Researcher: What is the target, and what are we starting from?

Modeller: It is an anti-sigma factor antagonist from an unclassified member of the Spirochaetota, possibly one domain of a longer protein. Such proteins help control which genes bacteria transcribe.

Researcher: These are the two chains, the second being a nanobody.
Target sequence: MEKMDNLDIVQEKKDGIHIVRLDGVLDSSTCMNFGVVFNAIAEKSELLLILDLKKLKYINSVGIGTIVSNIRKIQNADGKACFYQVSDEVKHVFDLTGLSNIFFFFDDEASAVNFLSQS
Starting binder sequence: EVQLVESGGGLVQAGGSLRLSCAASGFTVGRRPRYWYRQAPGKEREWVAAINALDDAAYADSVKGRFTISRDNSKNTVYLQMNSLKPEDTAVYYCNVPARDRGGLPGDYWGQGTQVTVSS

Backbone model:
Amino acid sequence: MEKMDNLDIVQEKKDGIHIVRLDGVLDSSTCMNFGVVFNAIAEKSELLLILDLKKLKYINSVGIGTIVSNIRKIQNADGKACFYQVSDEVKHVFDLTGLSNIFFFFDDEASAVNFLSQS
Amino acid sequence: EVQLVESGGGLVQAGGSLRLSCAASGFTVGRRPRYWYRQAPGKEREWVAAINALDDAAYADSVKGRFTISRDNSKNTVYLQMNSLKPEDTAVYYCNVPARDRGGLPGDYWGQGTQVTVSS
């Protein structure tokens, strides 16, 4: 029986920006781990966030809802977030929900960092 | 289906101003985010400004306070007002609209670009 999993979350901080890299699947089985990471970021008042989706293979409606809820917490605390290197498949889910009209996506790290570097 | 045409570029002295336009033809472009990028000779393309469906605007650090992005939805057009221009702003400026979710056309729509040259 193969292990079907999961979500690996790698965090890195660069020039006051929190970069959270997702590798795997974001759905009902993994969304709690994701929520724990974001709650910790929000509690530290480290409110400049890049969500790196390069290695995100799959996301469903529960995963989308979790992202939205946590970005809203950051925004309500006067923070900023953007997305980096989303695959066409995952981007399609954002498009279907209309969230790609609201959120900013970048294909290069320099642009994403530049988007956030204004205080 | 979507066609983007930039205009308003040209030669200007340092300290001067230009207003770029990007007119879109396409049925549903009006609510989608609009991005401006630029590319100087021998350099990688860099992001300049963006505006989302709620008219929230964001700017690259190098242009903040000098450039203003805006849109006129009735004309399917986005603008970039560029003030206090510097020689470092010399580049081809491109507008970009993210791909529509209508039958899976991959990638973004890009204009052909408009040249901005700032002389010292």
Where does the binder sit?

Modeller: On a patch centred on the target's F104, F105 and F106, a greasy strand. Helices flank it: one carries K91, H92 and D95, another starts around S100, N101 and I102, and a third brings S111, N114 and F115. The binder's Y35 and W47 cover the phenylalanines, while CDR2 runs along N101, I102, F104 and F115. Both the structures and the verdicts on whether a substitution strengthens, weakens or preserves binding are computed, not measured.

Researcher: Round one is N52→D in CDR2. The binder's N52 hydrogen-bonds through its side chain to the backbone of the target's I102 and packs against I102 and F104. Is the variant's binding stronger or weaker?

Modeller: Weaker, by a wide predicted margin, so the template stays. The model settles on no reliable arrangement, leaving no new contacts to read. A likely reason is that aspartate puts a negative charge where a neutral side chain sat beside greasy I102 and F104.

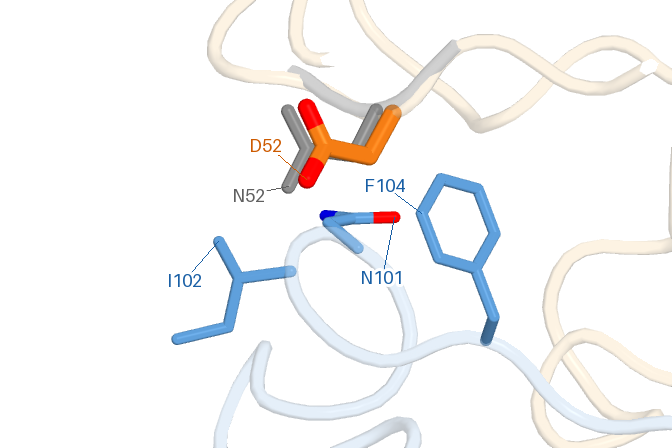
Binder substitution N52→D beside the target's N101, I102 and F104, with the old side chain gray, the new one orange and target residues blue. Here and below, any dashes link polar atoms that lie close in one sampled model; the discussion ignores those that don't recur across predictions.

Researcher: Round two combines Y35→H, N52→R and D101→E. Y35 packs on the target's F104 and F106 and hydrogen-bonds to the backbone of F105; N52 is as before; D101, in CDR3, only grazes H92 and D95. Better binder, worse, or equivalent?

Modeller: A much worse binder, as predicted, and the template is unchanged. Again no dependable pose emerges. Losing tyrosine's larger aromatic ring and placing a charge at 52 could both hurt, but the three changes can't be separated.

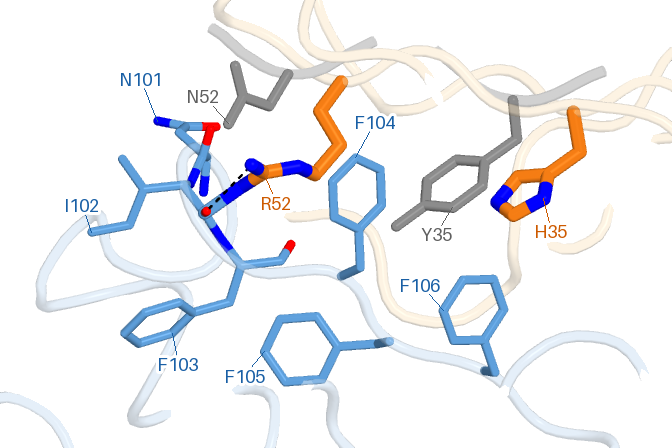
Binder substitutions Y35→H and N52→R near the target's N101, I102 and F103 to F106.

Researcher: Round three is A58→N, at the end of CDR2. The alanine packs on the target's F115. Would swapping it in improve our hit?

Modeller: Yes, a predicted improvement, and this variant becomes the template. N58 keeps the contact with F115 and adds a hydrogen bond to the target's K80. Asparagine probably helps because it is polar enough to engage the lysine, which alanine can't do.

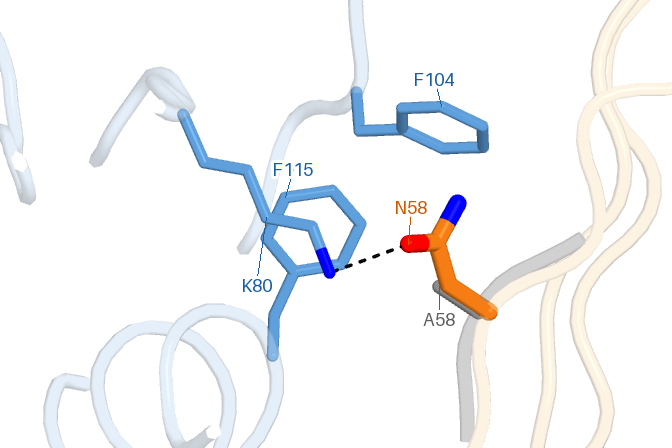
Binder substitution A58→N beside the target's K80, F104 and F115.

Researcher: Round four is A53→G. A53 shares a backbone-to-backbone hydrogen bond with the target's N101 and packs against that residue. Is the complex more or less stable?

Modeller: Less stable, according to the prediction; the template holds. The backbone bond survives, but the packing on N101 goes. Binder residues D61 and L105 pick up contacts with the target's S119, K91 and F105, which evidently don't compensate. The missing methyl group is the plausible cause.

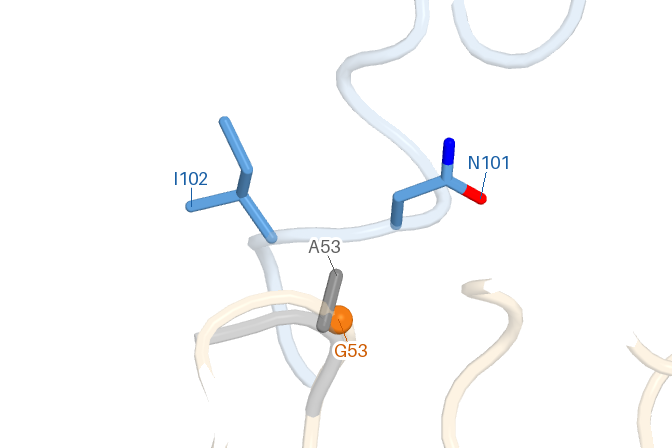
Binder substitution A53→G beside the target's N101 and I102.

Researcher: Round five is A50→Y. A50 is a small CDR2 residue packed on the target's F104. Is the variant a stronger or weaker binder than the template?

Modeller: Far weaker, on the computed ranking, so A50 remains. The model finds no trustworthy pose. Tyrosine is much larger than alanine, and the likeliest problem is a lack of room against F104.

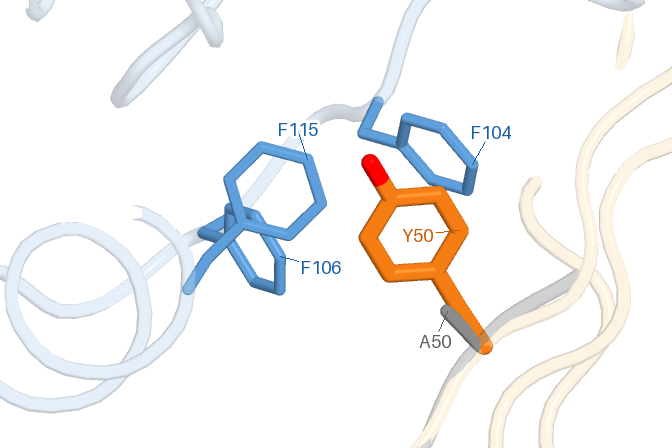
Binder substitution A50→Y, laid onto the earlier design's pose, near the target's F104, F106 and F115.

Researcher: Round six returns to position 53, now with A53→I. The alanine still has its backbone bond to the target's N101 and its packing there. Stronger or weaker?

Modeller: Neither; the two are predicted to be about equal, and the template stays. I53 keeps both contacts, and the binder's R100 gains one with the target's D95. The extra greasy bulk seems to be tolerated without finding anything new to cover.

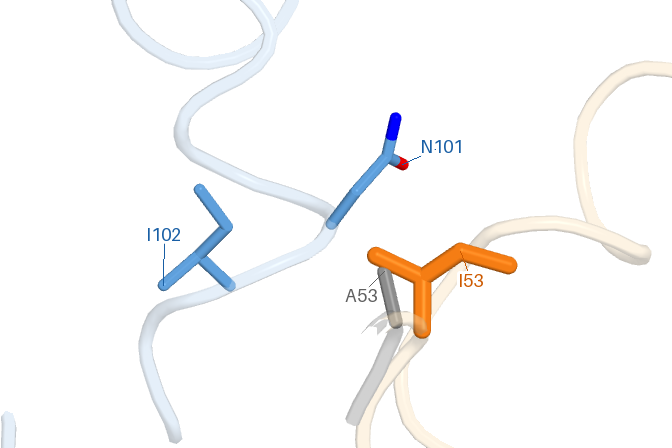
Binder substitution A53→I beside the target's N101 and I102.

Researcher: Round seven makes three changes: P33→V, P106→L and D108→N. P33 packs on the target's S100 and N101. P106 has no steady contact. The binder's D108 forms a salt bridge with the target's K91 but also sits near D107, which has the same charge. Better, worse, or equivalent?

Modeller: A better binder, by prediction, and all three changes enter the template. V33 forms a backbone-to-backbone hydrogen bond with S100 and packs on N101 and F104. L106 packs on K91 and D95, while N108 merely brushes D107. The binder's R32 gains a backbone hydrogen bond to N101, and Y35 loses its packing on F104. Added greasy contact and less repulsion near D107 may both contribute, but this round can't divide the credit.

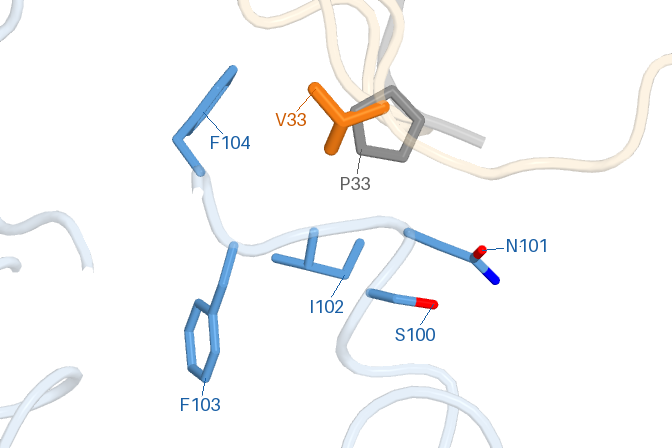
Binder substitution P33→V near the target's S100, N101, I102, F103 and F104.

Researcher: Round eight is R31→K, N52→M and L54→Y. R31 packs on the target's N101, N52 keeps its bond to the I102 backbone, and L54 packs on I102. Does this trio improve our hit?

Modeller: No, it's a predicted setback, and the template is kept. The binder moves to a different part of the target: M52 packs on Q11, V37 and A40, Y54 on E12 and K13, and K31 hovers near residues 9 to 12. With N52 gone, its polar link to I102 is gone too, which may loosen the original placement, though the trio hides which change matters.

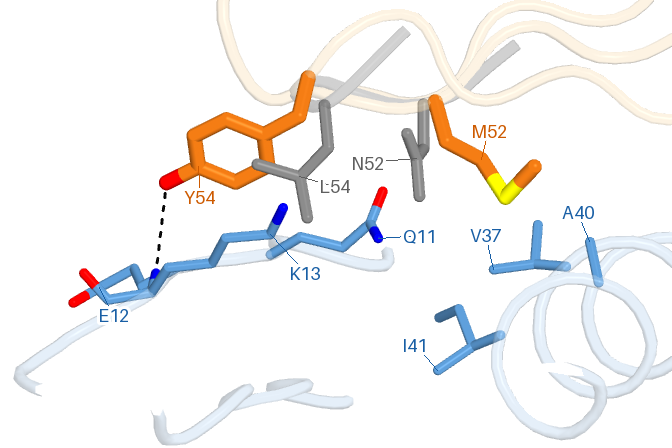
Binder substitutions N52→M and L54→Y, with the old binder laid onto the new pose, near the target's Q11, E12, K13, V37, A40 and I41.

Researcher: Round nine is P98→L in CDR3, where the proline has no steady contact with the target. More stable or less?

Modeller: More stable, the model predicts, so L98 joins the template. It packs on the target's K91 and F105. Two backbone hydrogen bonds disappear, from R32 to N101 and from V33 to S100, yet the balance is still favorable. Leucine probably pays its way by offering F105 a greasy partner.

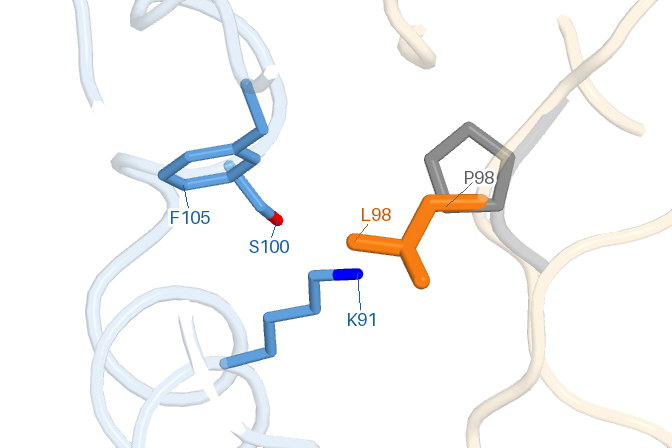
Binder substitution P98→L beside the target's K91, S100 and F105.

Researcher: Round ten is N108→E. N108 lightly touches the target's K91 and D107. Stronger or weaker than the template?

Modeller: About on par with it in the prediction, so N108 stays. E108 ends up near D107, a like charge. Any repulsion there seems to be mild or offset, since the ranking hardly moves.

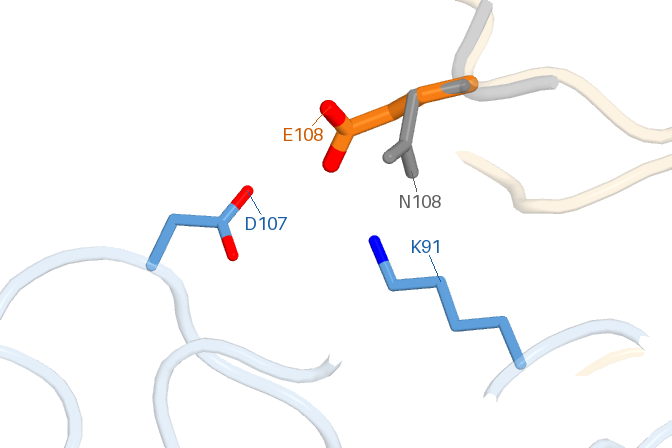
Binder substitution N108→E beside the target's K91 and D107.

Researcher: Round eleven retries N52→D on the improved template. N52 still bonds to the I102 backbone and packs on I102 and F104. Is binding stronger or weaker this time?

Modeller: Weaker again, and predicted to be so by a large margin; N52 stays. Now there is a pose to inspect. D52 keeps only F104. The binder's L54 also loses I102, D61 loses its hydrogen bond to S119, and K64 loses its bond to the S117 backbone. As before, a negative charge looks like a poor replacement for a neutral polar group here.

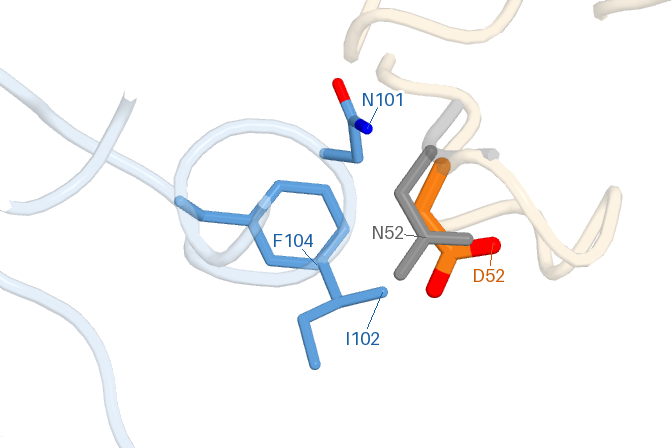
Binder substitution N52→D, on the improved template, beside the target's N101, I102 and F104.

Researcher: Round twelve combines Y35→V, R100→K and L106→V. Y35 hydrogen-bonds to the F105 backbone and packs on F106. R100 hydrogen-bonds to the target's H92 and pairs with D95. L106 packs on K91 and D95. Better or worse?

Modeller: Much worse, in the model's estimate, and the template stands. No reliable pose comes back. Valine has neither tyrosine's ring nor its hydroxyl, a plausible loss, but the other two changes could share the blame.

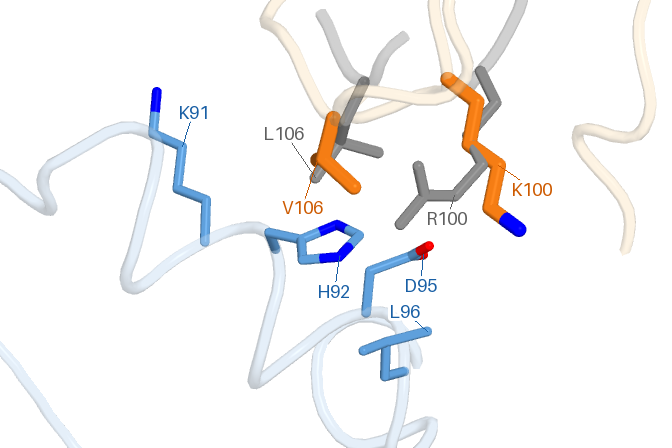
Binder substitutions R100→K and L106→V near the target's K91, H92, D95 and L96.

Researcher: Round thirteen is R31→Q, N52→F and L98→V. R31 barely reaches the target's N101, N52 has its usual contacts, and L98 packs on K91 and F105. An improvement?

Modeller: No, a severe setback by prediction; nothing is carried forward. The binder relocates once more, with F52 on the target's Q11, V37, A40 and I41, V98 on L7 and D8, and Q31 touching nothing steadily. Phenylalanine can't replace asparagine's polar link to I102, a possible factor, but the changes came together.

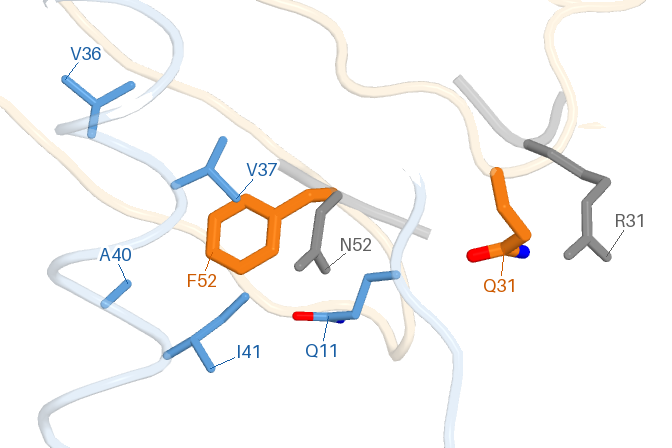
Binder substitutions R31→Q and N52→F, with the old binder laid onto the new pose, near the target's Q11, V36, V37, A40 and I41.

Researcher: Round fourteen is L106→R alone. L106 packs on the target's K91 and D95. More stable or less?

Modeller: Less stable, as computed, so the leucine stays. R106 has no steady contact, though the binder's N108 gains a hydrogen bond to D107. Arginine carries the same charge as K91, which may keep it from settling where leucine did.

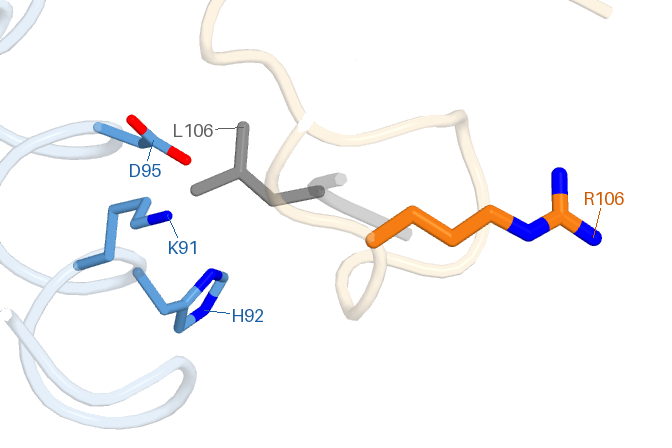
Binder substitution L106→R near the target's K91, H92 and D95.

Researcher: Round fifteen is R31→Y. The arginine barely touches the target's N101. Stronger or weaker?

Modeller: Neither, on the prediction; it's about level, and R31 stays. Y31 also barely touches N101. A residue this peripheral probably has little influence.

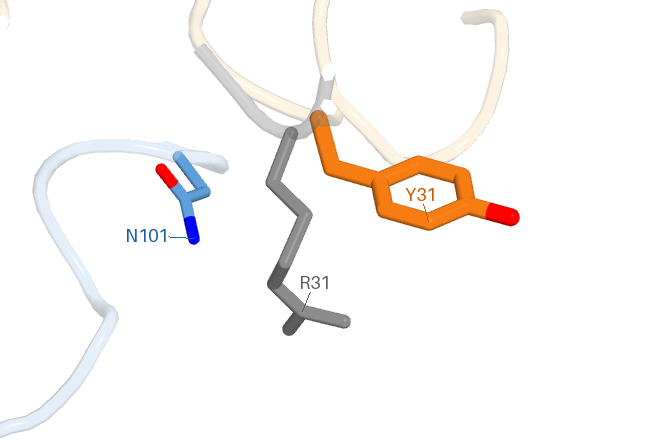
Binder substitution R31→Y beside the target's N101.

Researcher: Round sixteen is Y59→H. Y59 makes only slight contact with the target's N114. Is binding stronger or weaker?

Modeller: About equal, the model says, and the template is unchanged. H59 has no steady contact, so little was there to lose.

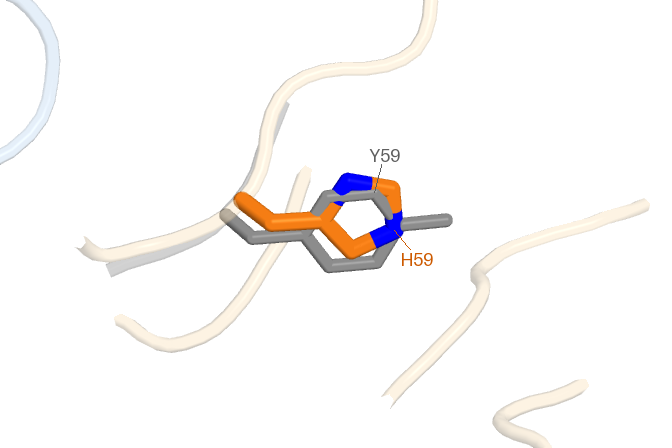
Binder substitution Y59→H, with no target residue close enough to be drawn.

Researcher: Round seventeen is D56→Q, where the aspartate just grazes the target's F104. Better, worse, or equivalent?

Modeller: Equivalent, as predicted, so D56 stays. Q56 grazes F104 in the same way. Removing the charge seems to matter little at such a light contact.

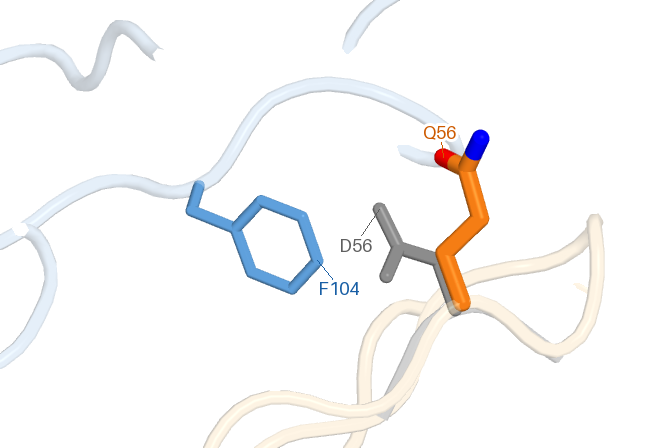
Binder substitution D56→Q beside the target's F104.

Researcher: Round eighteen is N58→L. N58 hydrogen-bonds to the target's K80 and packs on F115. Does leucine improve our hit?

Modeller: No, it's a predicted setback, and N58 stays. L58 packs on K80, F104 and F115, so it touches more of the greasy surface but gives up the hydrogen bond. That polar link appears to be worth more than the added packing.

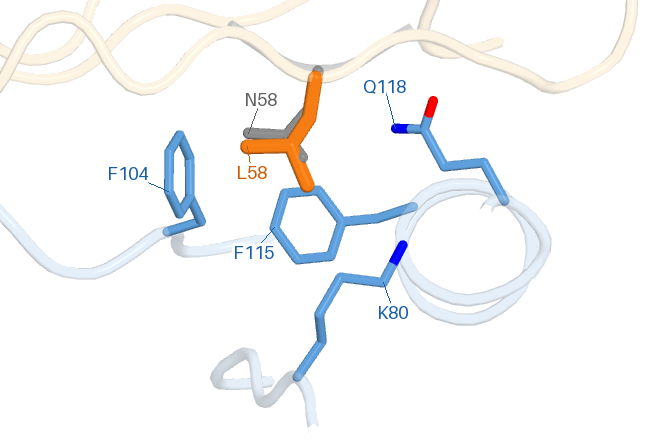
Binder substitution N58→L near the target's K80, F104, F115 and Q118.

Researcher: Which design is best overall?

Modeller: The template from round nine, with P33→V, A58→N, P98→L, P106→L and D108→N. It is predicted to bind far better than the start, in a pose the model holds with confidence.
Best binder sequence: EVQLVESGGGLVQAGGSLRLSCAASGFTVGRRVRYWYRQAPGKEREWVAAINALDDANYADSVKGRFTISRDNSKNTVYLQMNSLKPEDTAVYYCNVLARDRGGLLGNYWGQGTQVTVSS

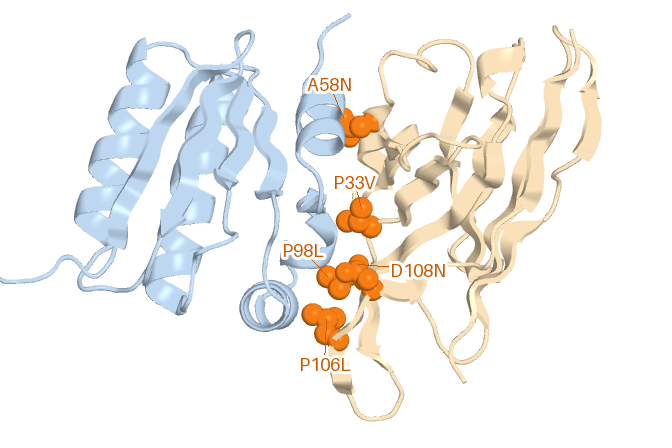
The whole complex, with the target pale blue, the binder pale orange and the side chains that differ from the start shown as orange spheres.

Researcher: So what does this target want from a binder?

Modeller: The predictions favor a neutral polar residue at 52, where asparagine bonds to the I102 backbone. Aspartate fails there twice on its own; arginine, methionine and phenylalanine appear only in losing combinations. Position 58 also favors asparagine, which reaches K80 while covering F115, over both alanine and leucine.

Keep 50 small, since tyrosine is strongly disfavored. At 53, alanine and isoleucine rank alike, while glycine loses ground.

In CDR3, leucine at 98 is favored over proline, covering K91 and F105. Leucine at 106 is favored over arginine, though its gain over proline came within a group. Valine at 33 has the same caveat. Position 108 accepts asparagine or glutamate about equally.

Y35 and W47 cover the phenylalanine strand, and R100 pairs with D95. Keeping them is sensible, but W47 was never varied, and Y35 and R100 changed only alongside other residues. Positions 31, 56 and 59 tolerate the single substitutions tried, so they offer little leverage. Above all, avoid charge at 52, bulk at 50, and trading the polar contact at 58 for more grease.